Q: How can a nanobody grip a helical surface where greasy side chains lie among charged and polar ones? The target is a Lactobacillaceae molecular chaperone, possibly just one domain.

Target: MKINISQLGLKKKSVDIKNTVKVVNQATKLQILMLKMDKLQLDANSDPLDVMEKSQDATDAMTEFIQRVLKLSESDMDKVADNVTMEELSNFVGYVLARIQGLTEEQWQDTLKENEDEEDPKK

Starting nanobody: QLQLVESGGGLVQAGGSMRLSCAASGSFISNIIGWHRQAPGKQRELVAAIFVKFPFYDDSVKGRFTISRDNTKNTVYLQMNSLKVEDTAVYYCARYRLFSFGRAYWGQGTQVTVSS

Modelled complex:
């Protein structure tokens, strides 16, 4: 399947991936980790130091995941690290995970448009 | 504006079953939908969540609760089996992005009461 990577600020704008057993297992592992992180961030009783450590672990896992699955070079990953905020990285990882689960590019873009209409607290 | 409405709560005997529904006014397929609960005197806690087709469960409910979604109805379900008195709580549906940075949109809640 063709994955749009234009968000990463690289010369390459798309990458083809296959939903091999390895790719699906990597996606499953990352989804579990990120959902545990969301649980930790939403829990009012969370220890701030634990949140910080788990946030770094999640960041490292996300960057490792996109590098492995998209087969990006170390140079590409350096550029991503310079160009992309944490929120942008997590949104992109969410996109890749959704595509691996079977969402089409069009389905993902349609939900982004609907979310633009929803008020951010700053708006 | 996307809105979340919970339904299906009520009174049930211990060992019984109940199904909660979370209906959205629009598509949420790119979002995580989570069920949280707040028991009297306790903090709100995540019970189960679903991202696209991928479910997640708190250890306290694994094997008893099942989360699922029907994208044609923009609805997420929480099937609760083998209910215990400890499951008594207000159950809230929440919508958030993966790695939410602590931000979520909440429904109004539905009371679940499990009697002995």
């Amino acid at each position: 399947m063709k994955i749009n990577i234009s968000q990463l600020g690289l010369k390459k704008k798309s990458v083809d991936i296959k939903n091999t057993v390895k790719v699906v297992n990597q996606a499953t592992k990352l989804q579990i980790l990120m959902l545990k992180m969301d649980k930790l961030q939403l829990d009012a009783n969370s220890d701030p130091l634990d949140v910080m450590e788990k946030s770094q672990d999640a960041t490292d896992a996300m960057t490792e995941f996109i590098q492995r699955v998209l087969k990006l070079s170390e140079s590409d990953m350096d550029k991503v690290a310079d160009n992309v905020t944490m929120e942008e990285l997590s949104n992109f990882v969410g996109y890749v995970l959704a595509r691996i689960q079977g969402l089409t590019e069009e389905q993902w873009q349609d939900t982004l448009k609907e979310n633009e209409d929803e008020e951010d607290p700053k708006k | 504006q996307l809105q979340l409405v919970e339904s299906g709560g009520g009174l049930v005997q211990a060992g019984g079953s109940m199904r909660l529904s979370c209906a959205a006014s629009g598509s949420f397929i790119s979002n995580i939908i989570g069920w949280h609960r707040q028991a009297p005197g306790k903090q709100r806690e995540l019970v189960a969540a679903i991202f696209v087709k991928f479910p997640f469960y708190d250890d306290s409910v694994k094997g008893r609760f099942t989360i699922s979604r029907d994208n044609t109805k923009n609805t997420v379900y929480l099937q609760m089996n083998s209910l215990k008195v400890e499951d008594t709580a207000v159950y809230y549906c929440a919508r958030y992005r993966l790695f939410s940075f602590g931000r979520a949109y909440w429904g109004q809640g539905t009371q679940v009461t499990v009697s002995s």

A: All structures and binding outcomes here are computed, not measured. Numbering is sequential along each chain, placing binder positions 26–32 in CDR1, 49–58 in CDR2 and 95–105 in CDR3. Mutations are made in the incumbent, the best binder so far; the residues it touches are the target's.

Q: Binder Asn31 only grazes the target's Asn115. Does N31Y make a better binder?

A: Yes, a far better one is predicted, and it becomes the incumbent. Tyr31 rests against Thr111 and Asn115 and hydrogen-bonds to the latter, plausibly bridging a gap.

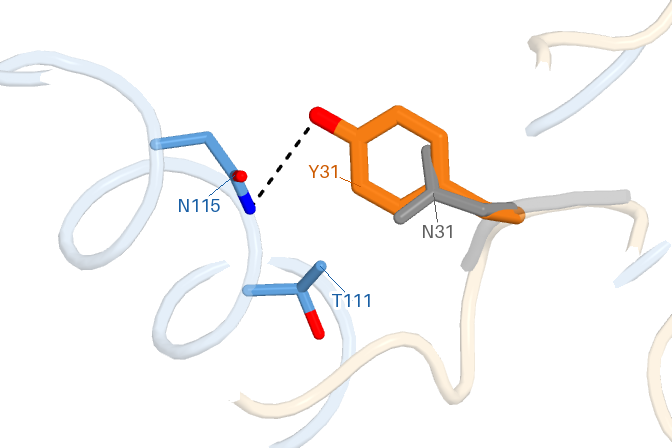
N31Y beside Thr111 and Asn115, with the old side chain gray, the new orange and target residues blue. In every panel, a dashed line is a polar contact in that particular model; some don't hold up in repeat predictions, and the text doesn't count them.

Q: Phe51 touches Gly94, Leu97 and Ala98; Leu98 touches Met34 and Leu35; Ala104 grazes Leu42; Tyr105 meets Glu118 and Pro121. Are F51I, L98F, A104M and Y105L together neutral?

A: No, they are predicted to be detrimental. Phe98 adds Gly94 and Leu97, and Met104 meets Leu42, but Ile51 moves to Gln31 and Leu35, and Leu105 disengages. The gains may not repay two lost rings.

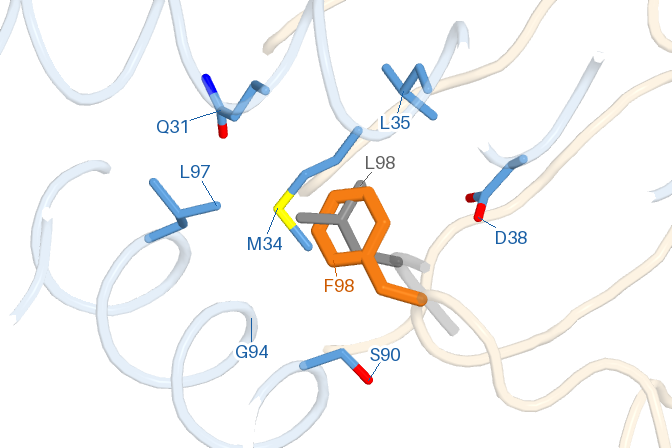
L98F among target Met34, Leu35, Gly94 and Leu97.

Q: Ser100 hydrogen-bonds to Asp38. Would S100Q make a poorer binder?

A: Yes, by prediction. Gln100 bonds to Glu87, Ser90 and Asn91 instead, suggesting that new hydrogen bonds cannot simply replace those to Asp38.

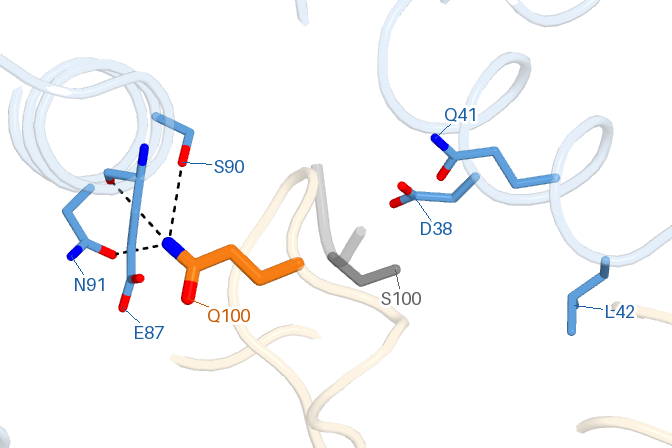
S100Q with target Asp38, Glu87, Ser90 and Asn91.

Q: Ser30 and Tyr31 share Thr111, Phe54 touches Thr28, Gln31, Ile32 and Leu35, and Phe101 covers Met86 and Glu87. What's the verdict on S30D, Y31S, F54T and F101H?

A: Unfavorable: much weaker predicted binding. Asp30 keeps its contacts, but the other three lose packing, probably because they are smaller and more polar.

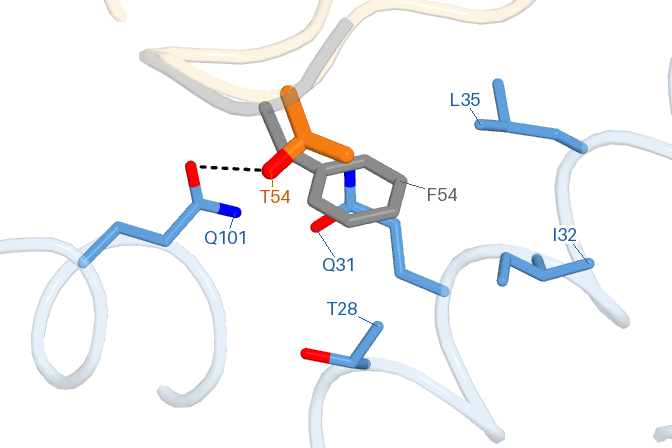
F54T with target Thr28, Gln31, Ile32, Leu35 and Gln101.

Q: Gly102 brushes Gln41 and Leu42. Does G102S beat the incumbent?

A: No, it is modelled as poorer. Ser102 finds no lasting partner, and its neighbors lose backbone bonds to Asp38 and Gln41. Glycine may permit a loop shape that serine resists.

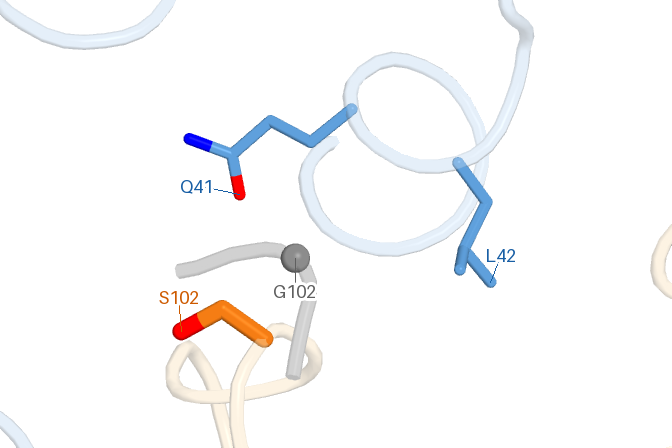
G102S near target Gln41 and Leu42.

Q: Ser27 bonds to Glu114, Phe51 touches Leu97, Arg95 pairs with Glu118, and Phe99 nestles among Met34, Met37, Ala58 and Met62. Are S27R, F51L, R95Y and F99S neutral?

A: No, they are computed to be highly detrimental. The binder shifts, Tyr95 disengages and Ser99 lands on Trp108. Emptying the methionine-lined pocket and losing a salt bridge probably both hurt.

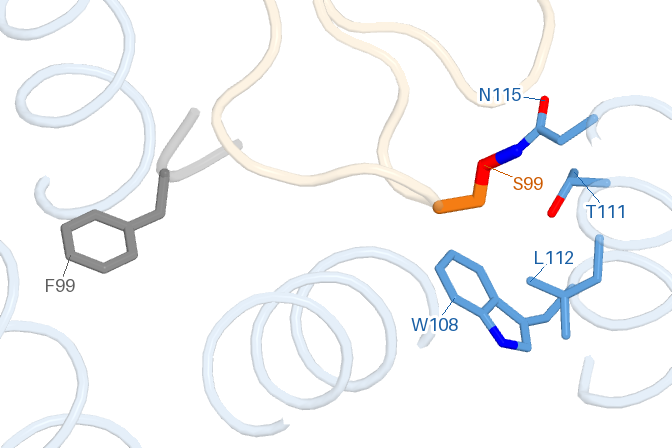
F99S near target Trp108, with the old binder laid onto the new pose.

Q: Ser30 touches Trp108, Tyr96 and Ser100 meet Asp38, and Tyr105 touches Pro121. Would S30Y, Y96R, S100I and Y105K make a poorer binder?

A: Yes, a far poorer one is expected. Arg96 forms a salt bridge with Asp38, but Ile100 loses that partner, Lys105 disengages and the binder moves. One charge pair apparently cannot compensate.

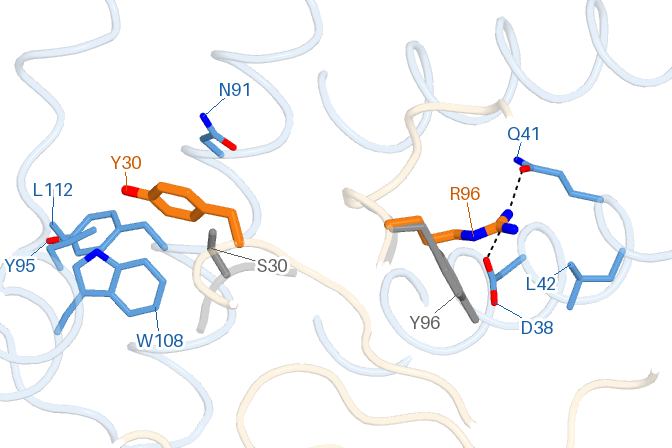
S30Y and Y96R near target Trp108 and Asp38, with the old binder laid onto the new pose.

Q: Gly26 skims Glu114, Lys53 bonds to Gln101, Tyr96 touches Asp38 and Leu42, and Phe99 fills its pocket. What's the verdict on G26L, K53E, Y96F and F99G?

A: Unfavorable: weaker modelled binding. Leu26 gains packing and Phe96 retains it, but Glu53 lets go and Gly99 keeps only its backbone bond to Asp38. The vacant pocket is a likely contributor.

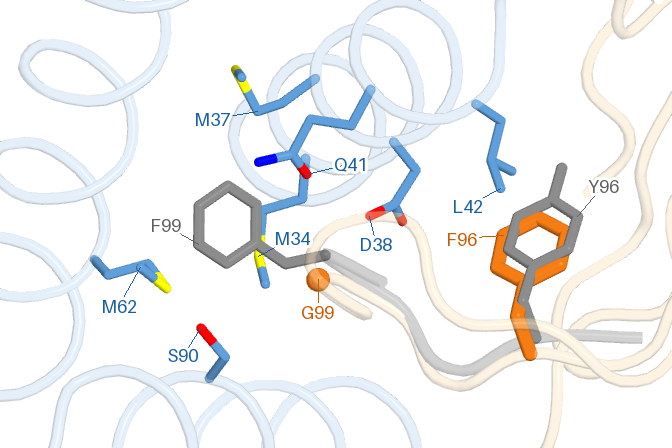
F99G and Y96F with target Met34, Met37, Asp38 and Leu42.

Q: Phe51 touches Gly94, Phe56 covers Leu35 and Lys36, Phe99 reaches Met62, and Arg103 pairs with Glu87. Do F51Y, F56Y, F99M and R103G improve on the incumbent?

A: No, predicted binding is poorer. Tyr51 bonds to Gly94's backbone, but Tyr56 loses Lys36, Met99 misses Met62 and the salt bridge disappears. The cost may be shared.

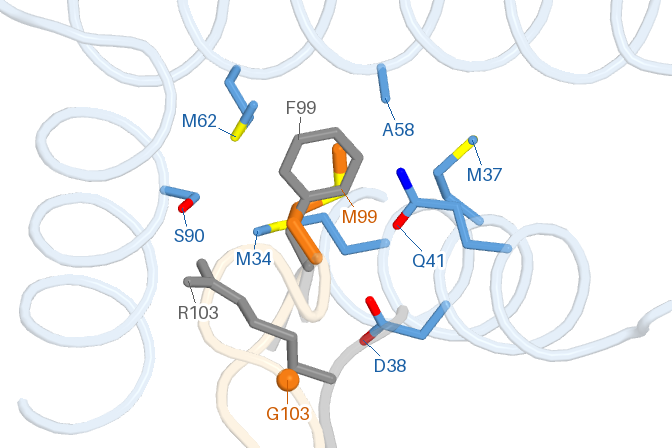
F99M and R103G with target Met34, Met37, Ala58 and Met62.

Q: Ser30 touches Trp108, Phe51 Leu97, Tyr96 Leu42 and Arg103 Glu87. Is a trial of S30A, F51K, Y96W and R103G neutral?

A: No, it is predicted to be very detrimental. The binder cannot be placed reliably, so its new contacts are unknown. Lysine's charge in a nonpolar patch is one possible cause.

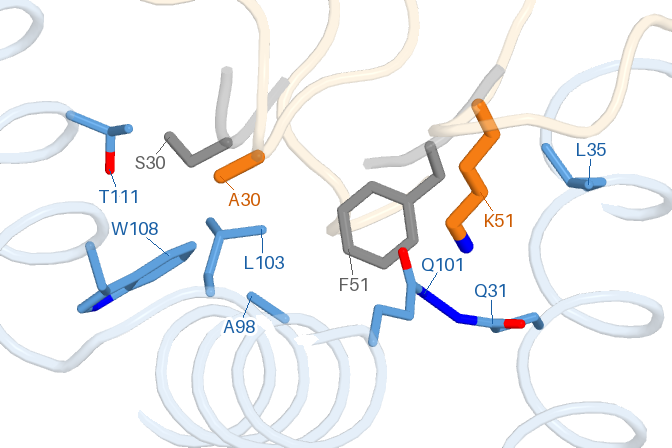
F51K and S30A with target Ala98, Gln101, Trp108 and Thr111.

Q: Phe51 touches Gly94, Phe54 and Phe56 share Leu35, and Ala104 grazes Leu42. Would F51L, F54Y, F56N and A104V weaken binding?

A: Yes, greatly, by prediction. Leu51 loses Gly94, Tyr54 leaves Leu35 and reaches Val24, Asn56 keeps only Leu35, and Val104 disengages. Disturbed CDR2 packing may be responsible.

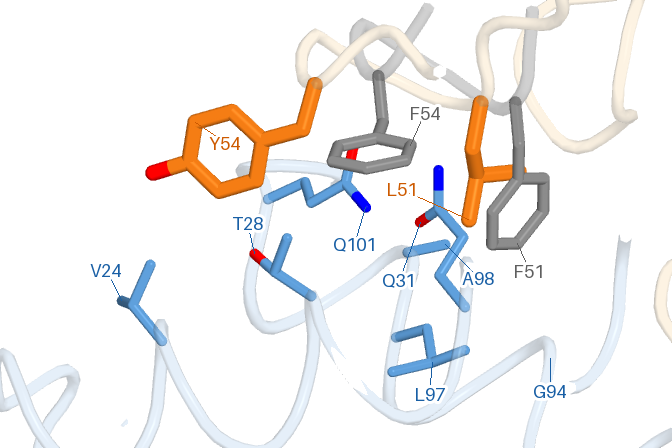
F51L and F54Y with target Val24, Gly94, Leu97 and Gln101.

Q: What's the verdict on A104T, where alanine hardly reaches Leu42?

A: Indifferent: no real predicted change, so the incumbent stays. Thr104 also just skims Leu42, suggesting a peripheral position.

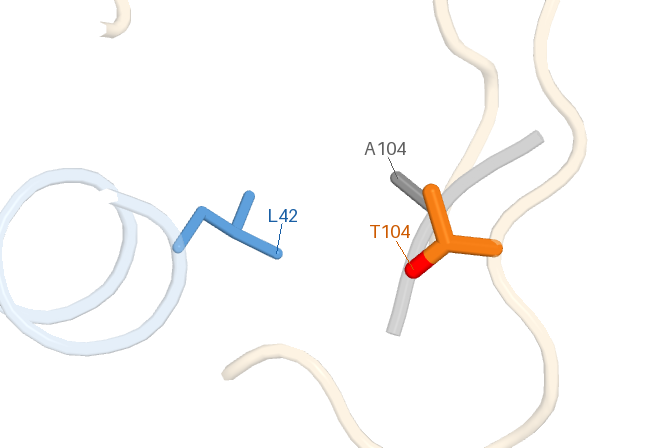
A104T beside target Leu42.

Q: Ser30 lies against Trp108 and Thr111. Is the S30E version better?

A: No, they are modelled as on par, so serine stays. Glu30 keeps that packing and hydrogen-bonds to Thr111 and Asn115, a gain perhaps offset by binder Tyr31 losing Thr111.

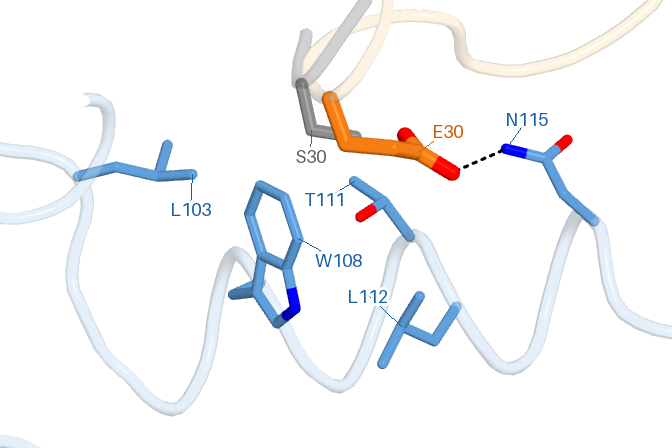
S30E with target Trp108, Thr111 and Asn115.

Q: Is S30G, which removes that side chain from Trp108 and Thr111, neutral?

A: No, it is predicted to be detrimental. Gly30 scarcely reaches either. A side chain here may supply packing or steady the loop.

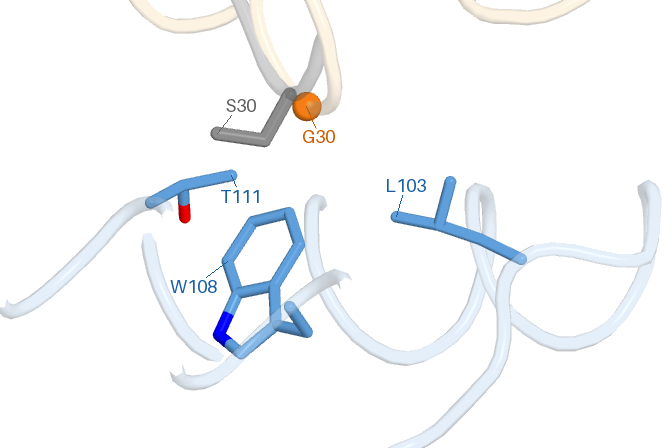
S30G with target Leu103, Trp108 and Thr111.

Q: Asp58 grazes Lys39, Leu98 touches Met34 and Leu35, Arg103 pairs with Glu87, and Tyr105 meets Pro121. Would D58E, L98V, R103P and Y105N make a poorer binder?

A: Yes, a much poorer one is predicted. Glu58 gains a salt bridge to Lys39, but Val98 loses Leu35, and Pro103 and Asn105 disengage. The CDR3 losses probably dominate.

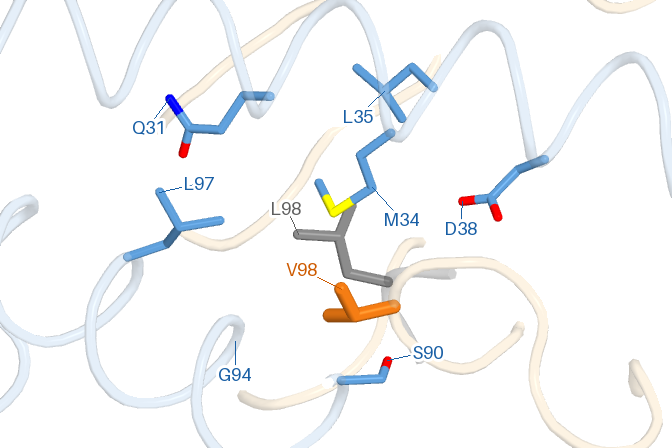
L98V with target Met34, Leu35, Ser90 and Gly94.

Q: Ser30 touches Trp108, Phe54 and Phe56 share Leu35, and Tyr96 lies against Asp38 and Leu42. What's the verdict on S30A, F54I, F56Y and Y96W?

A: Favorable: stronger predicted binding, and all four enter the incumbent. Ala30 keeps its contacts, Ile54 meets Thr28 and Gln101, and Tyr56 retains Leu35. Trp96 preserves packing and adds a hydrogen bond to Asp38. Its indole NH suits a carboxylate and may help, though this trial isolates no mutation.

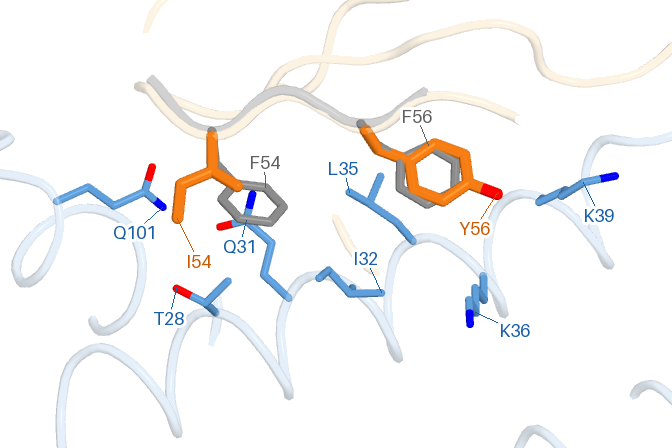
F54I and F56Y with target Thr28, Leu35 and Gln101.

Q: Tyr31 now rests on Thr111 and Asn115. Does Y31L beat this incumbent?

A: No, predicted binding is on par, so tyrosine stays. Leu31 only brushes Asn115, and its contacts don't explain the tolerance.

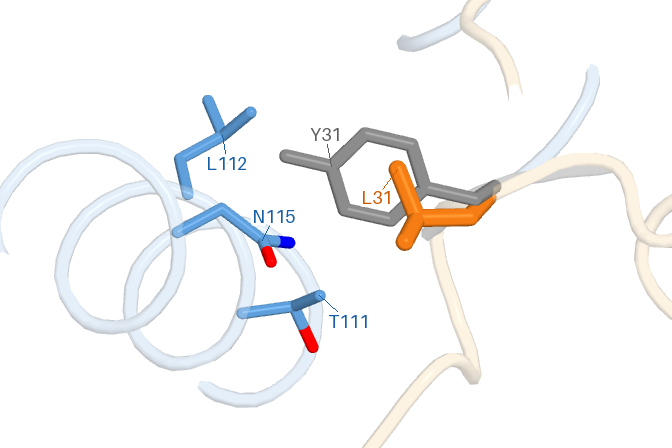
Y31L with target Thr111, Leu112 and Asn115.

Q: Which design is best overall?

A: The one carrying S30A, N31Y, F54I, F56Y and Y96W, predicted to bind far better than the start: QLQLVESGGGLVQAGGSMRLSCAASGSFIAYIIGWHRQAPGKQRELVAAIFVKIPYYDDSVKGRFTISRDNTKNTVYLQMNSLKVEDTAVYYCARWRLFSFGRAYWGQGTQVTVSS

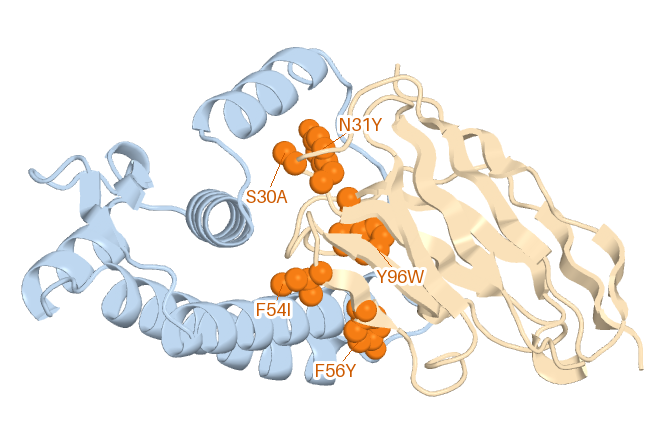
The final complex, target pale blue and binder pale orange, with side chains that differ from the start as orange spheres.

Q: What does this target want from a binder?

A: In CDR1, the predictions favor tyrosine over asparagine at 31, with leucine also tolerated, and at least a small side chain at 30 against Trp108. In CDR2, they favor Phe51 against Gly94, Leu97 and Ala98, and a hydrophobic residue at 54.

In CDR3, they favor Phe99 in the methionine pocket, Leu98 and Phe101 packing nearby, Trp96 and Ser100 bonding to Asp38, and glycine at 102. Arg95 and Arg103 meet target glutamates, while Tyr105 covers Pro121. Much of this rests on grouped mutations, so individual contributions are uncertain.

They disfavor glycine at 30, glutamine at 100, serine at 102, and combinations that give up the rings at 51, 99 or 105, even when a new salt bridge forms.